User: What surface of the molybdopterin synthase catalytic subunit from Pseudomonadota does this antibody Fv cover? Here are the sequences.

Target: MLTRIEVQEEDFSVAKEYELLSANSDSGAVVTFSGLVRNTPDGQLKGLELEHYPGMTEKALNAIVKEASQRWPLQGVTVIHRVGYLPVNEQIVFVGVASGHRQQAFDAASFIMDYLKTQAPFWKKEYTQSGEQWVEAKTSDQQAADQWRNSDTSSQE

Starting design: VH: QVQLQESGPGLVKPSETLSLTCTVSGGSISDHFRTWIRQPPGKGLEWIGYIFLFGYSDYNPSLKSRVTISVDTSKSQFSLKLSSVTAADTAVYYCATSKLLGSGPGIGMDVWGHGTTVTVSS VL: DIQMTQSPSSVSASVGDRVTITCRASQGIRRRLAWYQQKPGKAPKLLIYAASNLQSGVPSRFSGSGSGTDFTLTISSLQPEDFATYYCQQAGKLPFTFGQGTKVEIK

Here is the predicted structure of the unmutated complex.
């Protein structure tokens, strides 16, 4: 299985990562997710600063991807997460999954994102025109990850 | 609220395996780092290691060859095994948990067990 | 491994005094530092995380500051229940390491 896990400051090319994921002739589906720095409706956000824990963050991402690959038959997984200061509209995170069938790719991508958002050591600080503050995790993100842990609420078919 | 309690033998012979269990009550810690720390008599604290979601773990390199941390979710427990013990492994052993979430980057052990004394002696 | 050096080793102070404890890391750890209080026969208790964030339920007389390699814990007005040993712990790089401790004694 192709596996690419990067935590980096530099930007990346979705097109290039897609080409790598789609190169395996055994893959029938590729699902990609892109997270971006979204401005607030009032235009107050200047950007985000993302911090990670070197070593620990990468290990957490590897463990999440490994668990996904044990639950679903995957042909490739790419996870790229940026750190440092990211202005509005910059790319933050990319998750790409290649598999034989579309539902496996969708489920694995969702699983990876849900655990990444709640369990990988990343911290996010917002910079607005009025100041800066660290962003806390949302309860809905915790609940989404918990549902995968319980495995009793399956919508996969 | 989440509570932790260590259990296991207080006396272990040299060259044998120290085995401790941390029992979790009052909530789930499946999304926490499940951590072991020890404190030799009259000395400071030493981080042993943790186990987290999907079984990934990190250990203190000074102990890595002798230590295993594992989880038993059916009993709400996690455990420590430290092989080939010597008198230098005599300490109070604590289990603890931590979260990554908060208002700023940091990892801290916010819930601790009471500690259990382990003596390594003939 | 990152070594953590605390100063002073001990301090004797009166109720109401301002007490300052310092912690120095052997290399930069940004703000990834925690402070703990430990009373005799008890487990450590988390006071401060991320150098300056007060843990829930900890009195506001405790505060933390610093970044990089130099960090400070301050008790603005010492209370009788603050008699304890205080430890810093770096969380910037594995393995996590603790300072050797500072014993605060109430006169």
């Amino acid at each position: 299985m192709l596996t690419r896990i990067e935590v980096q400051e530099e930007d990346f090319s979705v097109a290039k990562e897609y080409e790598l994921l789609s190169a395996n002739s055994d893959s029938g589906a590729v699902v990609t997710f892109s997270g971006l720095v979204r401005n607030t409706p009032d235009g107050q956000l200047k950007g985000l600063e993302l911090e990670h824990y070197p070593g620990m963050t990468e290990k957490a991402l590897n463990a999440i991807v490994k668990e996904a690959s044990q639950r679903w038959p995957l042909q490739g997984v790419t996870v790229i997460h940026r750190v440092g200061y990211l202005p509005v509209n910059e790319q933050i995170v990319f998750v790409g999954v290649a598999s034989g069938h579309r539902q496996q790719a969708f489920d694995a991508a969702s699983f990876i994102m849900d655990y990444l958002k709640t369990q990988a050591p990343f911290w996010k600080k917002e910079y607005t025109q009025s100041g800066e503050q660290w962003v806390e995790a949302k309860t809905s993100d915790q609940q989404a990850a918990d549902q995968w842990r319980n495995s009793d609420t399956s919508s996969q078919e | 609220q989440v509570q932790l309690q260590e259990s296991g033998p207080g006396l272990v012979k040299p060259s044998e395996t120290l085995s401790l269990t941390c029992t979790v009550s009052g909530g789930s810690i499946s999304d926490h780092f499940r951590t072991w720390i020890r404190q030799p008599p009259g000395k400071g604290l030493e981080w042993i290691g943790y186990i987290f979601l999907f079984g990934y773990s990190d250990y203190n390199p000074s102990l890595k060859s002798r230590v295993t941390i594992s989880v038993d979710t059916s009993k709400s427990q996690f455990s420590l095994k430290l092989s080939s013990v010597t008198a230098a492994d005599t300490a109070v052993y604590y289990c603890a948990t931590s979260k990554l979430l908060g208002s700023g980057p940091g990892i801290g052990m916010d819930v601790w067990g009471h500690g259990t004394t382990v003596t390594v002696s003939s | 491994d990152i070594q953590m050096t605390q100063s002073p080793s001990s301090v004797s102070a009166s109720v109401g005094d301002r007490v300052t404890i310092t912690c120095r890391a052997s290399q930069g750890i940004r703000r990834r530092l925690a402070w703990y209080q430990q009373k005799p026969g008890k487990a450590p208790k988390l006071l401060i995380y991320a150098a300056s964030n007060l843990q829930s339920g900890v009195p506001s007389r405790f505060s933390g500051s610093g970044s990089g390699t130099d960090f400070t814990l301050t008790i603005s007005s010492l209370q009788p229940e603050d008699f304890a040993t205080y430890y810093c712990q770096q969380a910037g790089k594995l393995p996590f390491t603790f300072g050797q401790g500072t014993k605060v004694e109430i006169k």

Expert: It covers a helical face that includes M56, K59, I64, F111 and Y115, along with neighbouring strands and loops bearing E51, Y53, P121, W123 and W134. CDR-H2 lies against the helices, CDR-H3 reaches the tryptophans, and VL meets E51 and Y53.

The complexes are models, and every binding outcome is a prediction drawn from them. Binder residues are marked VH or VL, and unmarked residues are the target's. Numbering runs sequentially along each chain.

User: What happens with VH S103G and G104L in CDR-H3?

Expert: Computed binding holds about level, so the starting sequence remains the working design. Both original residues only graze the target. VH L104 rests on W134 and makes a backbone hydrogen bond to W123, while VH G103 stays peripheral.

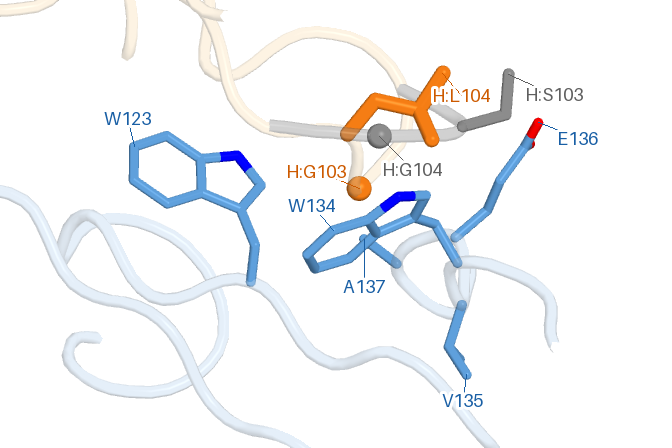
VH S103G and G104L near target W123, W134 and E136, with the old binder overlaid on the new pose, old side chains gray, new ones orange and target residues blue. Only one of the repeated predictions is pictured each time, with dashes for its possible hydrogen bonds; the description keeps to bonds found in a majority of the models.

User: And VH G104D alone?

Expert: It makes no real difference in silico and is left out. Where glycine hardly reaches, aspartate hydrogen-bonds to W134 and, through its backbone, to W123. This position seems to accept either a greasy or a charged side chain without profiting.

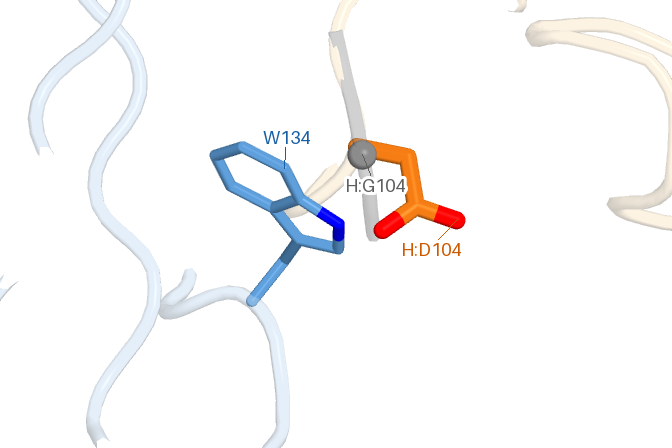
VH G104D beside target W134.

User: What about VH F54Y, S57A and L101A?

Expert: This mutant is predicted to impair binding severely. VH F54 in CDR-H2 nestles against I64, E67, F111 and Y115. Tyrosine hydrogen-bonds to Y115 but loses I64 and F111, perhaps because its hydroxyl suits that hydrophobic patch poorly. VH A101 also gives up leucine's packing on A137, and position 57 loses a faint touch on K59, so the blame may be shared.

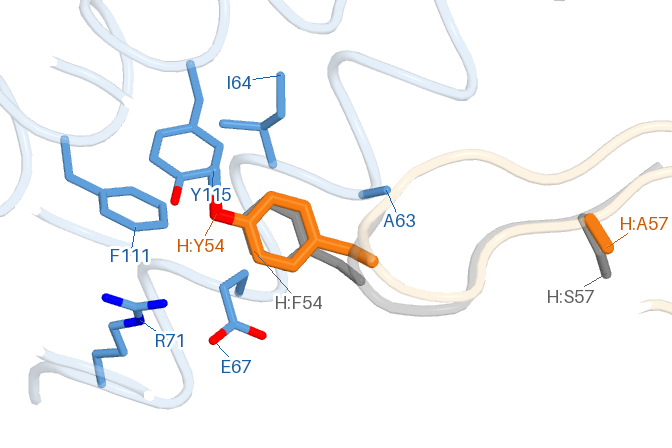
VH F54Y and S57A, with target I64, E67, F111 and Y115.

User: How does VH F52L fare with VL A91S?

Expert: Computed binding goes up, and this becomes the working design. The leucine in CDR-H2 sits against A60, whereas the phenylalanine lay on Q119. VL 91 keeps its backbone hydrogen bond to Y53. In CDR-H1, VH S30 gains hydrogen bonds to Q119 and D146, and VH D31 meets Q142. The smaller side chain may let the loops settle differently, but neither swap is tested alone.

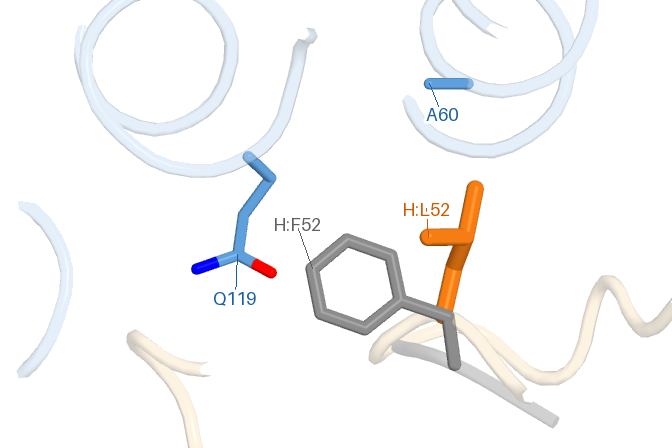
VH F52L with target A60 and Q119.

User: What do VH L100E and G102S do?

Expert: They underperform in silico and are dropped. VH L100 lies on Q119 and P121 and makes a backbone hydrogen bond to W123, while glutamate holds no stable contact. Position 102 stays marginal either way. The likely cost is replacing a nonpolar contact with a charge that has no partner.

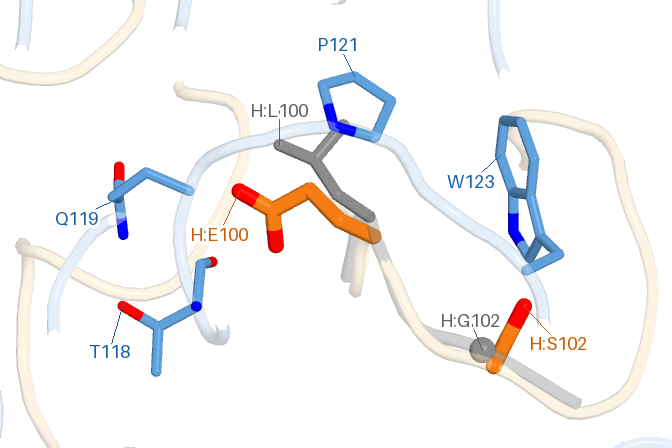
VH L100E and G102S near target Q119, P121 and W123.

User: And VH Y56A?

Expert: This single swap is predicted to improve binding and joins the working design. Alanine gives up tyrosine's hydrogen bond to K59 but still touches that lysine. K59 now takes a backbone hydrogen bond from VH S57 and forms a salt bridge with VH D58. Removing the ring plausibly lets this stretch of CDR-H2 engage the lysine more closely.

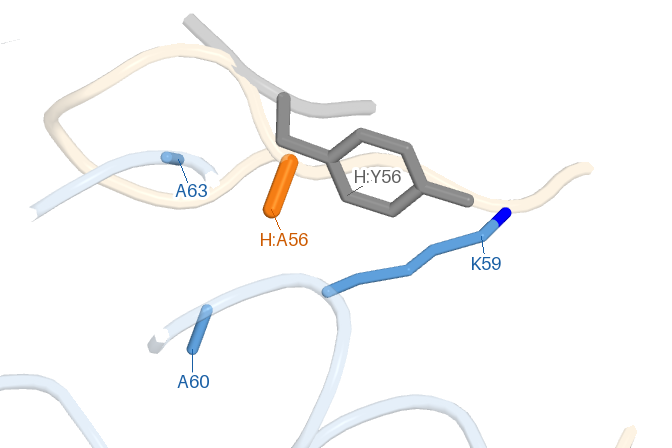
VH Y56A with target K59, A60 and A63.

User: What does VH L101R do?

Expert: Computed binding barely moves, so leucine stays. It rests on T118 and A137, whereas arginine hydrogen-bonds to the backbones of L116, K117, A120 and A137 and lies against F122. A guanidinium group suits the free carbonyls at a helix end, but the cost of stripping its water may cancel the benefit.

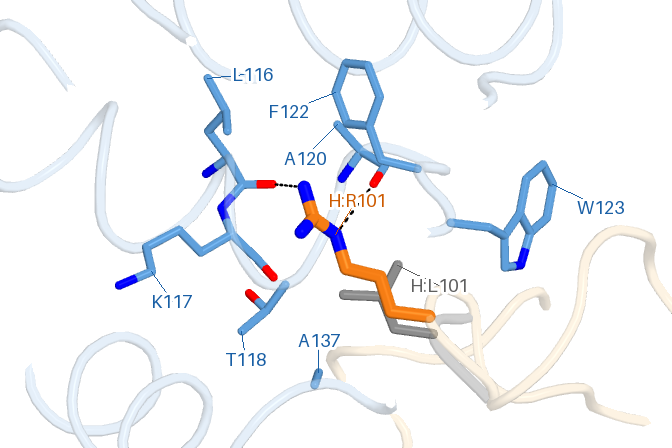
VH L101R with target L116, K117, A120, F122 and A137.

User: How about VH S57K, L100F and S103T?

Expert: The mutant ties with the working design in silico and is not adopted. Phenylalanine extends leucine's contact with Q119 onto A120 and P121, so a larger hydrophobe appears to fit. Position 57 still holds K59 through its backbone, and position 103 still touches E136.

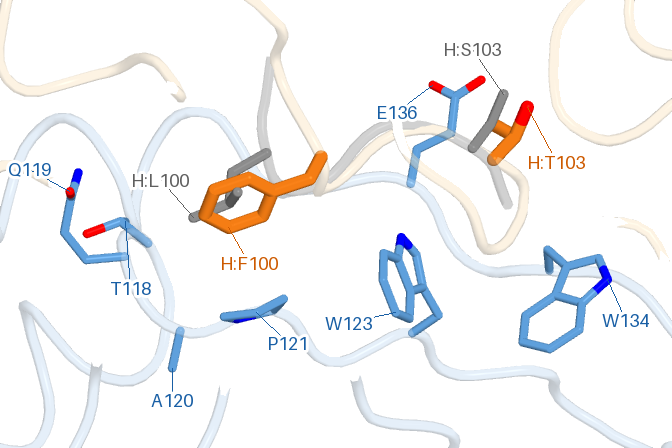
VH L100F and S103T with target Q119, A120, P121 and E136.

User: And VH F54R with L101D?

Expert: Computed binding goes down sharply. VH R54 forms a salt bridge with E67, but it abandons I64 and F111 and brings positive charge close to R71 and R149. VH D101 loses leucine's packing on T118 and A137. Either swap could be responsible, though a polar group at VH 54 again coincides with losing the hydrophobic patch.

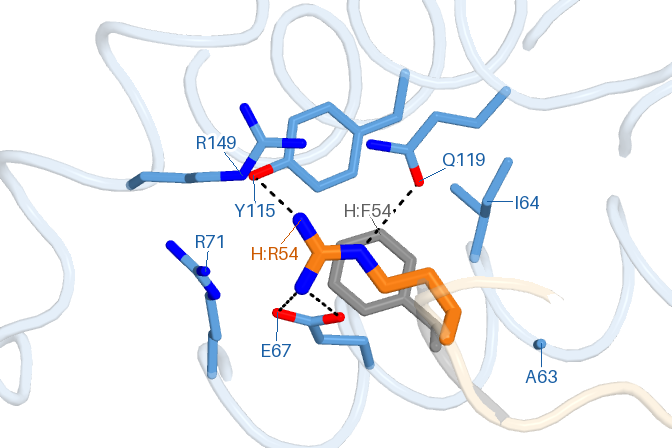
VH F54R with target I64, E67, R71, Y115 and R149.

User: What comes of VH D31N, L101R and G108Y?

Expert: Together they outperform the working design in silico, and all three carry forward. VH N31 adds a hydrogen bond to Q142 and a contact with T118, where aspartate only leaned on Q142. VH R101 rebuilds its network of bonds to the target backbone, and VH K99 gains a salt bridge with E136. Position 108 has no lasting target contact before or after. Since the arginine alone changes little, the gain seems to need at least one of its companions.

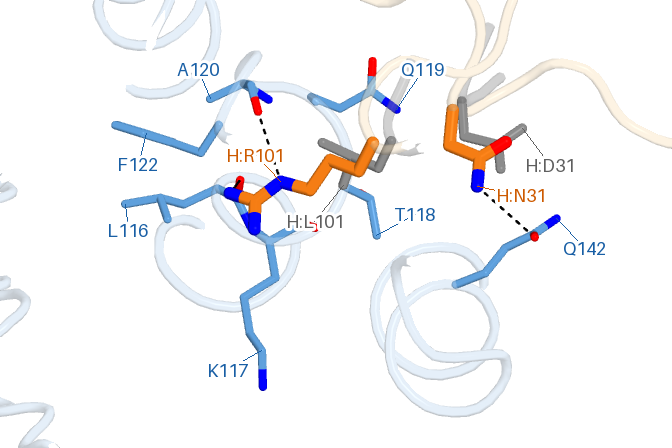
VH L101R and D31N with target L116, K117, T118, A120 and Q142.

User: What about VH R101L, P105V and G106I?

Expert: They are predicted to impair binding heavily, and the pose shifts. Leucine loses the arginine's whole network and just brushes F122. VH P105 sits against E51, W123 and W134, but valine leaves them for P121, and VH I106 finds no partner. Earlier working designs tolerate leucine at 101, so reshaping the loop at 105 and 106 may contribute.

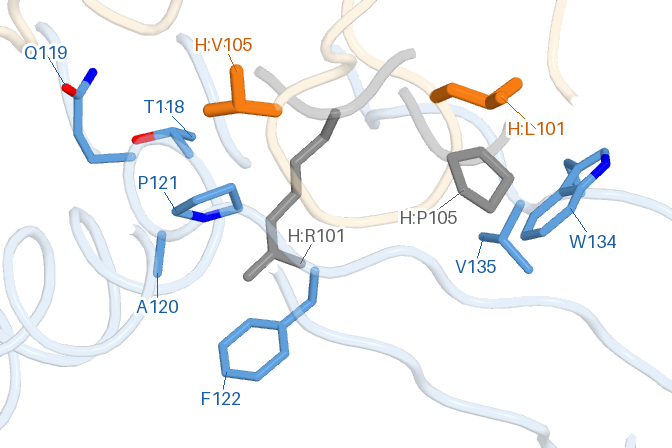
VH R101L and P105V with target P121, F122 and W134.

User: And VH N31S, S57E and G106F?

Expert: Computed binding is essentially unchanged, so the working design stands. VH S31 keeps the hydrogen bond to Q142 and trades the T118 contact for a bond to Q119, suggesting that either small polar residue serves. VH E57 keeps the backbone bond to K59, and VH F106 only skims W134.

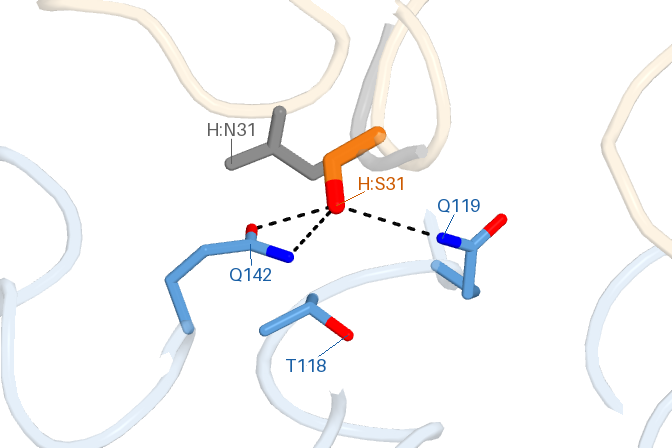
VH N31S with target T118, Q119 and Q142.

User: How do VH Y50F and P105Y fare?

Expert: This pair underperforms by a wide margin in silico. Position 50 still touches M56, and VH Y105 keeps proline's three partners. It also bonds to the H52 backbone, while VL R32 loses its own bond there. The links from VH K99 to E136 and from VH R101 to the A137 backbone disappear too. The contacts don't reveal which swap does the damage.

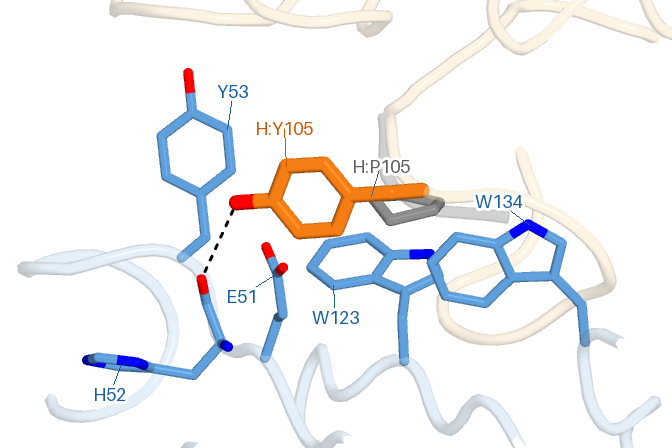
VH P105Y with target E51, H52, W123 and W134.

User: What happens with VH Y50R, VH F54W and VL K93L?

Expert: A steep drop in computed binding follows. VH R50 still meets M56, VH W54 retains I64, E67, F111 and Y115 but loses A63, and VL L93 keeps the backbone bond to Y53. Those modest changes explain little. A charge beside methionine or an oversized ring could be costly, and a few CDR-H1 and CDR-H3 contacts also lapse.

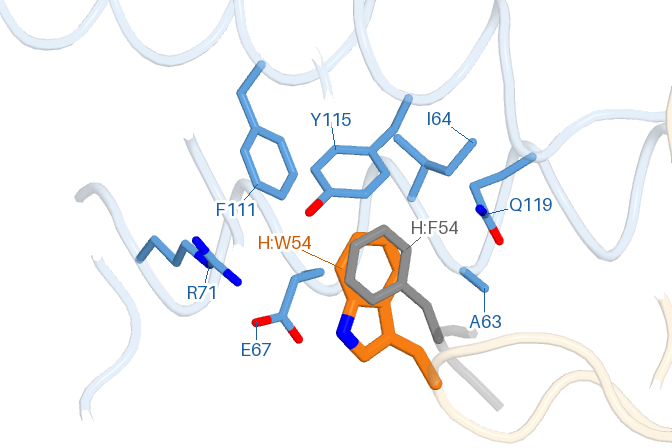
VH F54W with target A63, I64, E67, F111 and Y115.

User: And VH S57D with P105R?

Expert: The mutant performs much like the working design in silico and is set aside. VH R105 preserves proline's contacts with W123 and W134 and forms a salt bridge with E51, while VH D57 keeps the backbone bond to K59. Proline is therefore not essential. The VH K99 bridge and the VH R101 backbone bond to A137 vanish here as well, so those losses alone probably don't explain the earlier drops.

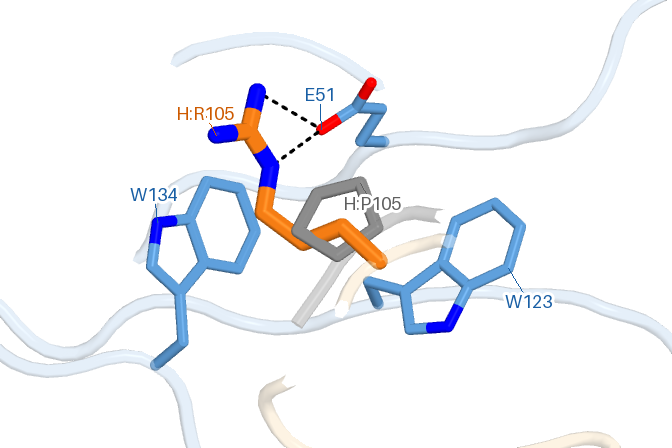
VH P105R with target E51, W123 and W134.

User: Which design comes out best overall?

Expert: The one carrying VH D31N, F52L, Y56A, L101R and G108Y with VL A91S. It is predicted to bind far better than the start, and its modelled interface is confident.

Final design: VH: QVQLQESGPGLVKPSETLSLTCTVSGGSISNHFRTWIRQPPGKGLEWIGYILLFGASDYNPSLKSRVTISVDTSKSQFSLKLSSVTAADTAVYYCATSKLRGSGPGIYMDVWGHGTTVTVSS VL: DIQMTQSPSSVSASVGDRVTITCRASQGIRRRLAWYQQKPGKAPKLLIYAASNLQSGVPSRFSGSGSGTDFTLTISSLQPEDFATYYCQQSGKLPFTFGQGTKVEIK

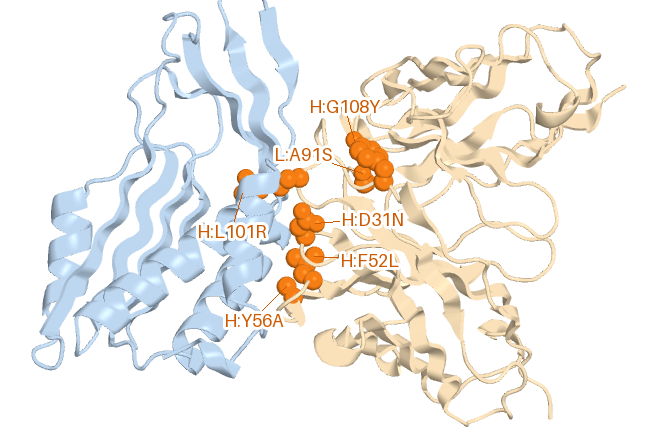
The final complex, with the target pale blue, the binder pale orange and side chains that differ from the start as orange spheres.

User: So what does this target want from a binder?

Expert: On the helices, the predictions favor phenylalanine at VH 54 against I64, F111 and Y115, and alanine over tyrosine at VH 56, with VH D58 pairing with K59. VH 57 works through its backbone and accepts either charge. VH L52 and VL S91 are favored as a pair.

Around Q119 and P121, they favor a hydrophobe at VH 100. Arginine at VH 101 satisfies the target backbone, though it is favored only in the company of VH N31 and Y108. A small, neutral polar residue at VH 31 suits Q142, and proline or arginine at VH 105 covers W123 and W134. VL R30 and R32 pair with E51, and the CDR-L3 backbone holds Y53, though those arginines are never varied.

The swaps to avoid are replacements of VH F54 or Y50, glutamate at VH 100, alanine or aspartate at VH 101, and valine or tyrosine at VH 105, bearing in mind that each appears only alongside other swaps. Extra contacts alone, as at VH 104, do not reliably raise predicted binding.